# A minibinder for an Adhaeribacter STAS domain protein

The target is a STAS domain-containing protein from Adhaeribacter.

Target sequence: MQIFTRLQKNSYIVALNGKLDTENAVTVQDILLEALLLDTKEVMVDCEGLEDVSPSSLKSFVSTIRNLQQNRIGVVLIGVSQALNELFSVIGLNDFTRRLPSSVLISDDSLVDLYFCEL

The site comprises its N-terminal strand, a neighboring helix and its helical C-terminal region, and is engaged by a 92-residue minibinder.

Starting binder: GPDLPGRLVIERRDGQPWVIMKATFYDLSDPDPEDNPLETIGDYYPPKPGETPAEIEALAERIRRRNRRAIARQYDIPLDDIALEFINEAAQ

A model of the two together, with the target as the first chain:
């Protein structure tokens, strides 16, 4: 798992790249919950690079996103694959998150450079 | 724009299981810049199995260069006009 974050005054963005499993679940949770300490009303979770979510980590992920929403922080999931979207629908994650099909729709050239340009 | 007096603070922390790079950009024209960062970029990379310290350094250097270019492009500042500060934290 590689994780990219970007905080501007209006937006907290968290991009997840790889597989979400027990080895990284606590780190992912801590990064997402940082939004509770930030002066932001929205978290954008970019899932375009999210290849898989292990069953053991799924409950932690959903619980974290629900915690943000219960604290009046809007959660947007970006670029969720069809396979993961079916999984997220079955467990009810779609009931309290919004969707964007691509990170290009948040329109920041610096964000594109973080994900799609070679290092 | 090009006239923005800015400082990019790059923090590195080498801990298990993560190499953590944070780049925080401050507007130095702000009277309290430390309280009002314009942007924070975070990069979290686990070392690959068998990755050497030299390979980790090369990764960190690539991340630093990418983040500096991203700030320069975002705020329309020449790369050489961004004041740089590097902070390395010891692993715990």
């Amino acid at each position: 798992m590689q994780i990219f974050t970007r905080l501007q005054k209006n937006s907290y963005i968290v991009a997840l790249n790889g597989k979400l499993d027990t080895e990284n679940a606590v780190t992912v949770q801590d990064i997402l919950l940082e939004a509770l300490l930030l002066d932001t009303k929205e978290v954008m979770v970019d899932c375009e690079g999210l290849e898989d979510v292990s069953p053991s980590s799924l409950k932690s992920f959903v619980s974290t996103i629900r915690n943000l929403q219960q604290n009046r922080i809007g959660v947007v999931l970006i670029g969720v694959s069809q396979a993961l979207n079916e999984l997220f629908s079955v467990i009810g994650l779609n009931d309290f998150t919004r969707r964007l099909p691509s990170s290009v729709l948040i329109s920041d050239d610096s964000l594109v450079d973080l994900y799609f340009c070679e290092l | 724009g090009p006239d923005l007096p800015g400082r990019l603070v790059i923090e590195r922390r080498d801990g298990q299981p993560w190499v953590i790079m944070k780049a925080t950009f401050y507007d130095l024209s702000d009277p309290d810049p430390e309280d009002n960062p314009l942007e924070t970029i975070g990069d979290y990379y686990p070392p690959k199995p068998g990755e050497t310290p030299a390979e980790i350094e090369a990764l960190a250097e690539r991340i630093r260069r990418r983040n500096r270019r991203a700030i320069a492009r975002q705020y329309d500042i020449p790369l050489d006009d961004i004041a740089l500060e590097f902070i390395n934290e010891a692993a715990q």

The binder's third strand pairs with the target's strand, with backbone hydrogen bonds joining binder T40, G42 and Y44 to target L7, T5 and I3. Its first helix faces the target's C-terminal region. Below, residues are the binder's unless marked as the target's, and the baseline is the best design so far. Every structure and effect on binding described here comes from computation, not experiment.

## D43L and N67Y

This candidate brings a predicted gain. On the third strand, D43 only grazes target I3 and F4, whereas leucine packs against target L119. In the helix, tyrosine replaces a marginal contact with packing on target L111. Better cover for these nonpolar side chains may explain the gain, though neither mutation is tested alone. Both enter the baseline.

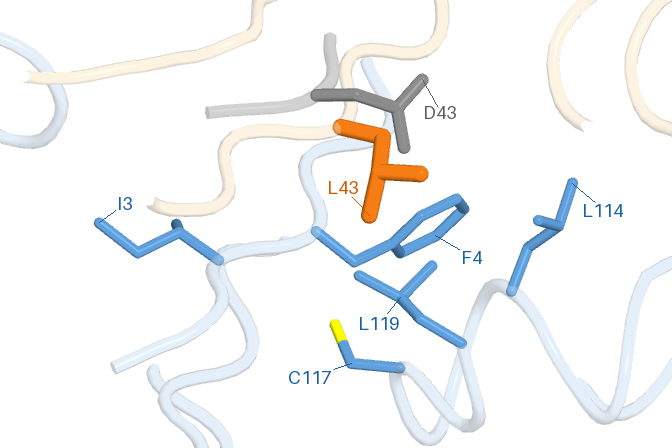
D43L beside target I3, F4 and L119, with the old side chain gray, the new one orange and target residues blue. These views use one predicted model apiece and draw its polar contacts as dashes; the text counts only contacts that most of the models share.

## E39Y and Y44R

Computed binding goes down sharply. In the baseline, strand residue E39 forms a salt bridge with target R6 and a hydrogen bond with target Q8, while Y44 rests on target I3 and I31. The candidate cannot be placed reliably, perhaps because it removes a complementary charge and puts another charge beside hydrophobic residues.

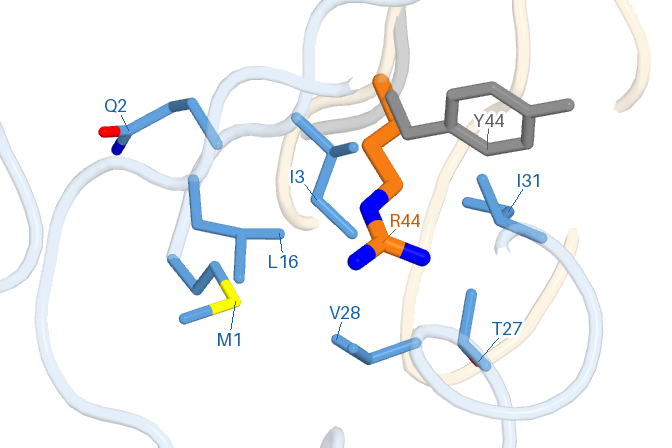
Y44R laid onto the baseline pose, near target I3, T27 and I31.

## W18Y and Y45I

The pair is predicted to impair binding. Loop residue W18 spans target M1, N24 and T27, hydrogen-bonding to the last, but the smaller tyrosine keeps only packing on target T27. On the strand, isoleucine gives up Y45's contacts with target Q2 and L119. New contacts from R13 and D14 apparently fail to compensate.

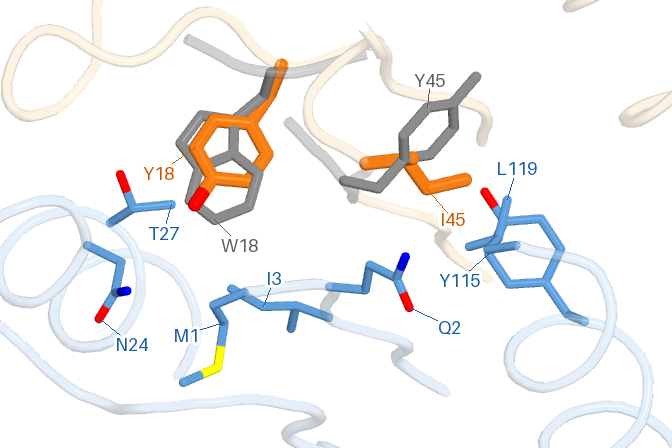
W18Y and Y45I with target M1, Q2, N24, T27 and L119.

## Y45Q and R66K

Predicted binding is essentially unchanged, and the baseline stays. Glutamine still touches target L119 and now hydrogen-bonds to target Q2. In the helix, lysine trades R66's salt bridge to target D113 for packing on target C117. These exchanges may roughly balance.

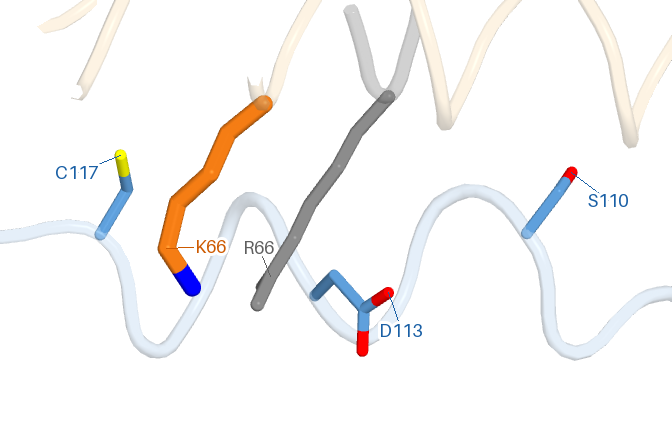
R66K near target S110, D113 and C117.

## E39D and I41K

A large predicted loss follows, with no trustworthy model of the complex. Aspartate keeps the charge of E39 but may be too short to reach target R6. Lysine replaces a strand isoleucine that packs on target F4 and R6, and could repel that arginine.

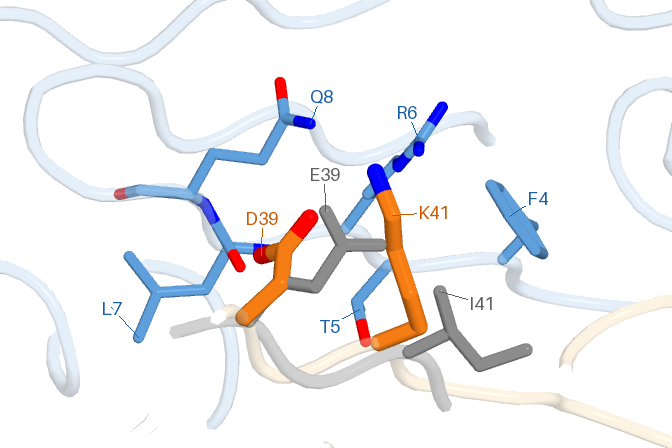
I41K and E39D laid onto the baseline pose, beside target F4, R6 and Q8.

## K22Q and E39K

Computed binding falls steeply, and the binder's placement becomes uncertain. K22, on the second strand, only brushes target E34. The likelier cause is therefore the charge reversal at position 39, which would turn attraction to target R6 into repulsion.

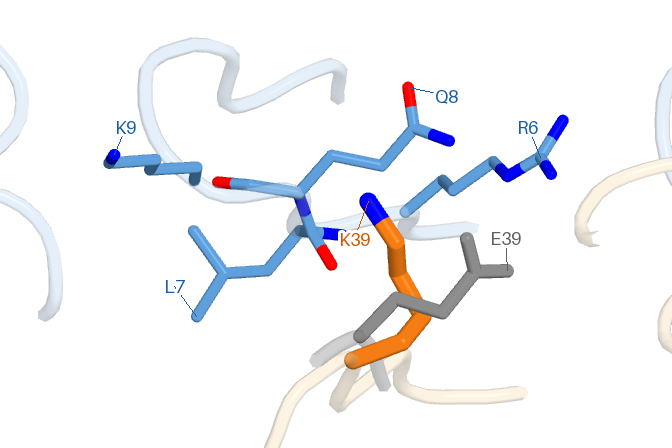
E39K superimposed on the baseline pose, near target R6 and Q8.

## G42D and R69K

These mutations are predicted to impair binding severely, leaving no dependable pose. Helix residue R69 scarcely meets target S110, but G42 is hydrogen-bonded to target T5 in the middle of the paired strands. A carboxylate may be hard to accommodate there.

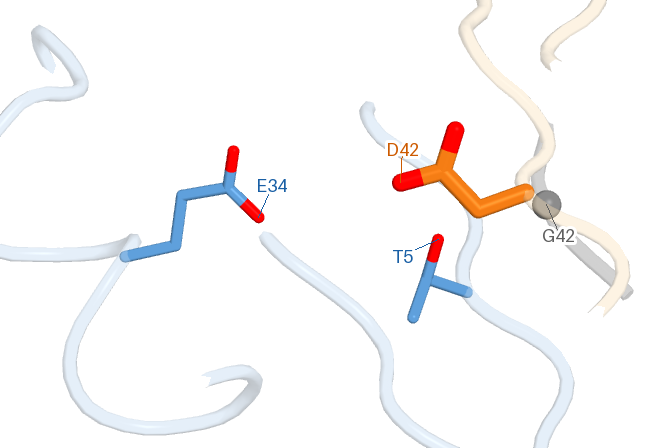
G42D with target T5 and E34.

## Y44F and R66Q

Computed binding holds about level, so neither mutation is kept. Phenylalanine preserves the backbone bond to target I3 and the packing on target I3 and I31, suggesting that the tyrosine hydroxyl is dispensable. Glutamine replaces the salt bridge to target D113 with a hydrogen bond and also reaches the backbone of target S110.

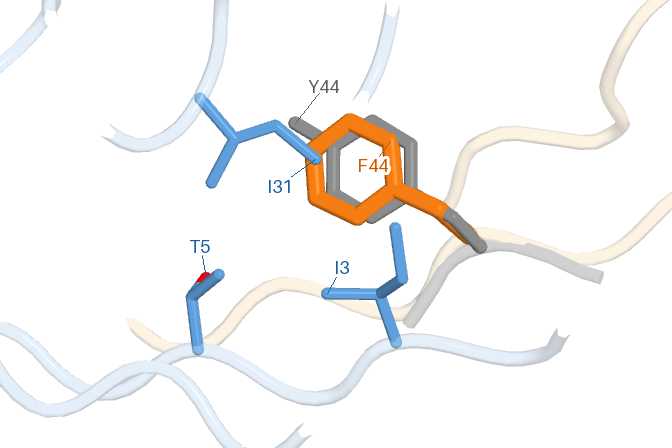
Y44F beside target I3, T5 and I31.

## E39V and Y44E

The result is a large predicted loss, without a reliable bound arrangement. Valine can neither pair with the charge of target R6 nor offer a side-chain hydrogen bond to target Q8. Glutamate probably suits the nonpolar target I3 and I31 poorly. Either mutation could be responsible.

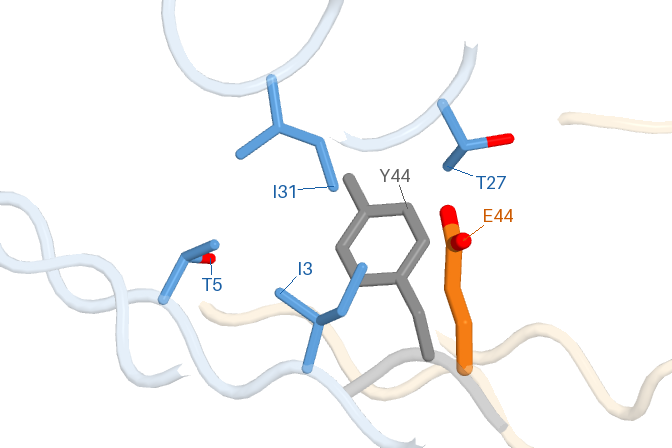
Y44E laid onto the baseline pose, near target I3 and I31.

## E39N and Y45E

Computed binding drops markedly. Asparagine retains the hydrogen bond to target Q8 but loses the salt bridge to target R6. E45 hydrogen-bonds to target Q2, while positions 43, 45 and 48 all lose contact with target L119. Hydrogen bonding seems unable to replace the missing charge pair and packing.

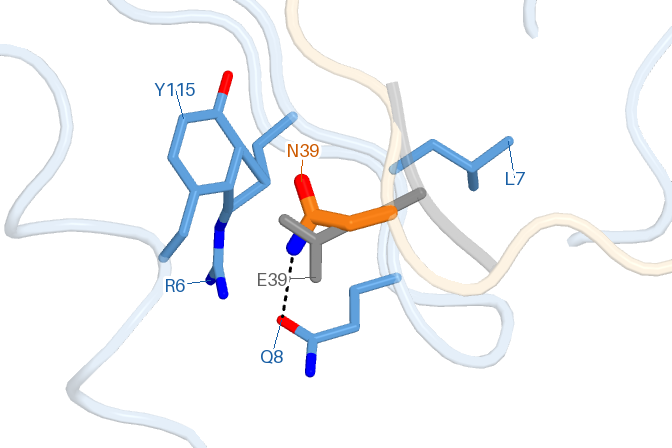
E39N beside target R6, L7 and Q8.

## I41S and R66D

This candidate makes little difference to predicted binding and is set aside. Serine still touches target F4, though no longer target R6. Aspartate at position 66 has no lasting contact with the target, which again suggests that the salt bridge to target D113 contributes little.

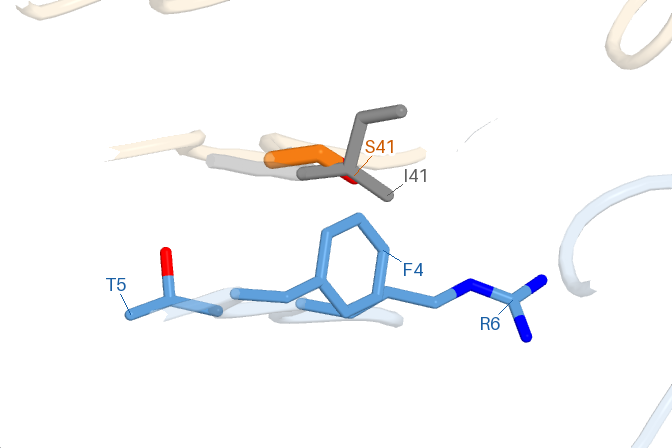
I41S with target F4, T5 and R6.

## G42S and L59E

Computed binding goes up. Serine maintains backbone pairing with target T5, while glutamate in the helix gives up L59's packing on target L119. The binder shifts: L43 and Y45 also leave target L119, Y44 reaches target T27, and Y75 takes over from E39 in hydrogen-bonding to target Q8. The benefit may lie in this reseating, but cannot be assigned to one mutation. Both join the baseline.

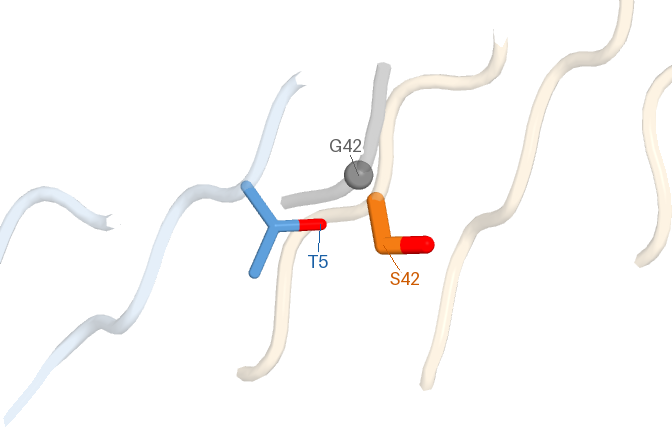
G42S beside target T5.

## S42G and Q74F

Together these give a predicted loss. Glycine still pairs with target T5. Helix residue Q74 lightly touches target R6, Q8 and D108, whereas phenylalanine lies against target S110. The loss of Y45's packing on target Q2 and Y75's bond to target Q8 may outweigh the new helix contacts.

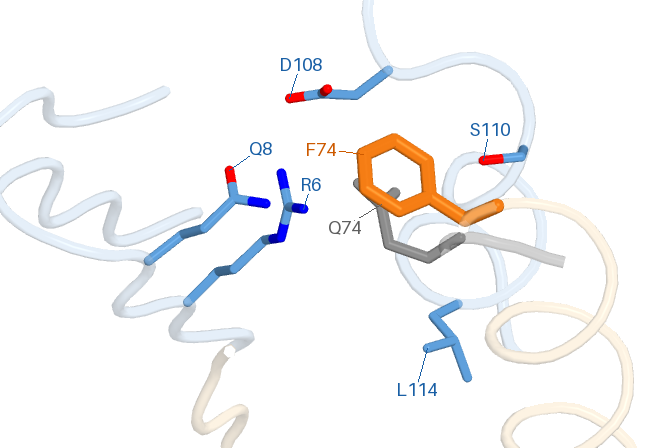
Q74F near target R6, Q8, D108 and S110.

## P5F and S42G

Here the predicted loss is large. Loop position 5 makes no persistent target contact with either side chain, glycine stays paired with target T5, and packing on target L119 returns. The contacts do not explain the result, although it fits a preference for serine at position 42.

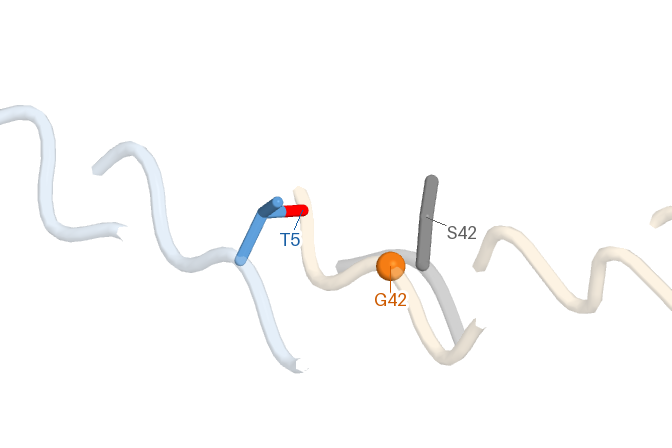
S42G beside target T5.

## R64F and Q74F

These helix mutations are predicted to impair binding. Position 64 has no stable target contact before or after. F74 packs on target L111, while Y44 loses target T27. The cause is unclear, but the polar surroundings of Q74 may suit an amide better than a ring.

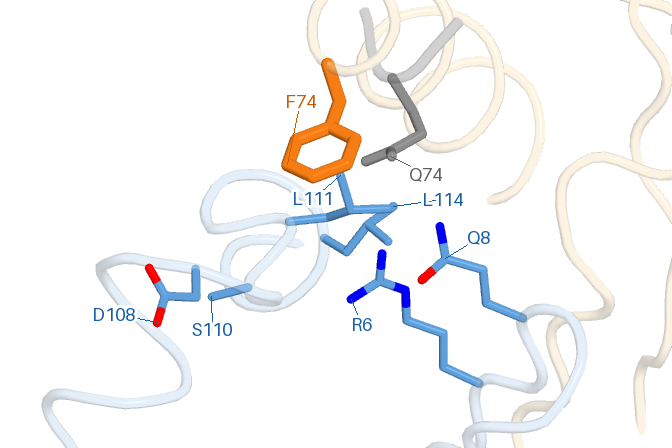
Q74F with target R6, Q8, D108 and L111.

## W18S and L43N

Computed binding goes far down. Serine loses all of W18's contacts with target M1, I3, N24 and T27, and asparagine gives up L43's packing on target F4. The binder also shifts, plausibly because so much hydrophobic contact has gone.

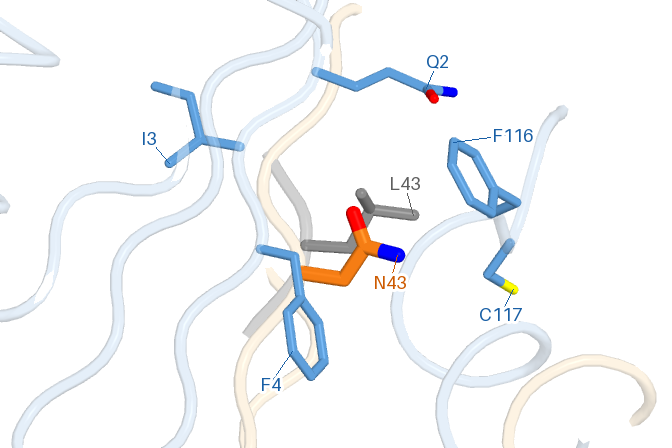
L43N near target I3, F4 and C117.

## L38Y and I41W

This pair of strand mutations produces a large predicted loss. Tyrosine adds a hydrogen bond to target Q8, and tryptophan extends beyond target F4 to target R6, L111 and L114. However, Y44 loses target T27 and Y75 loses its bond to target Q8. The extra bulk may disturb the binder's seating despite adding contacts.

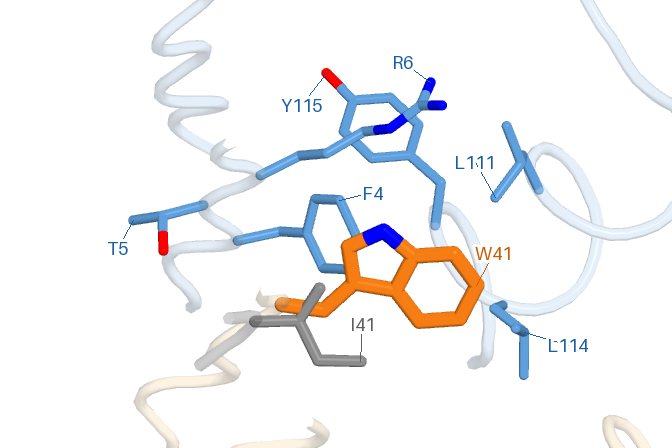
I41W among target F4, R6, L111 and L114.

## What the target asks of a binder

The best design carries G42S, D43L, L59E and N67Y, and shows a large predicted gain over the start.

Final binder: GPDLPGRLVIERRDGQPWVIMKATFYDLSDPDPEDNPLETISLYYPPKPGETPAEIEAEAERIRRRYRRAIARQYDIPLDDIALEFINEAAQ

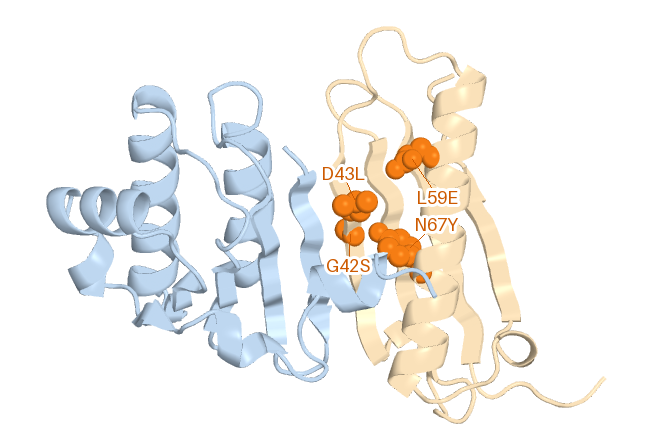
The final complex, with the target pale blue, the binder pale orange and side chains that differ from the start as orange spheres.

The predictions favor a strand whose positions 40, 42 and 44 pair with target L7, T5 and I3. Because mutations come in pairs, the side-chain preferences remain inferences. At one end, glutamate at 39 supplies the charge and reach to meet target R6, and every candidate replacing it suffers a large predicted loss. At the other, tryptophan at 18 covers target M1, I3, N24 and T27, while tyrosine or phenylalanine at 44 covers target I3 and I31.

Along the strand, the models favor serine at 42 and leucine at 43, and accept isoleucine or serine at 41 and tyrosine or glutamine at 45. In the helix, E59 and Y67 accompany predicted gains, Y75 hydrogen-bonds to target Q8, and position 66 tolerates either charge or none. The predictions argue against shrinking W18, placing lysine or tryptophan at 41, putting aspartate at 42, charging position 44, or introducing phenylalanine at 74.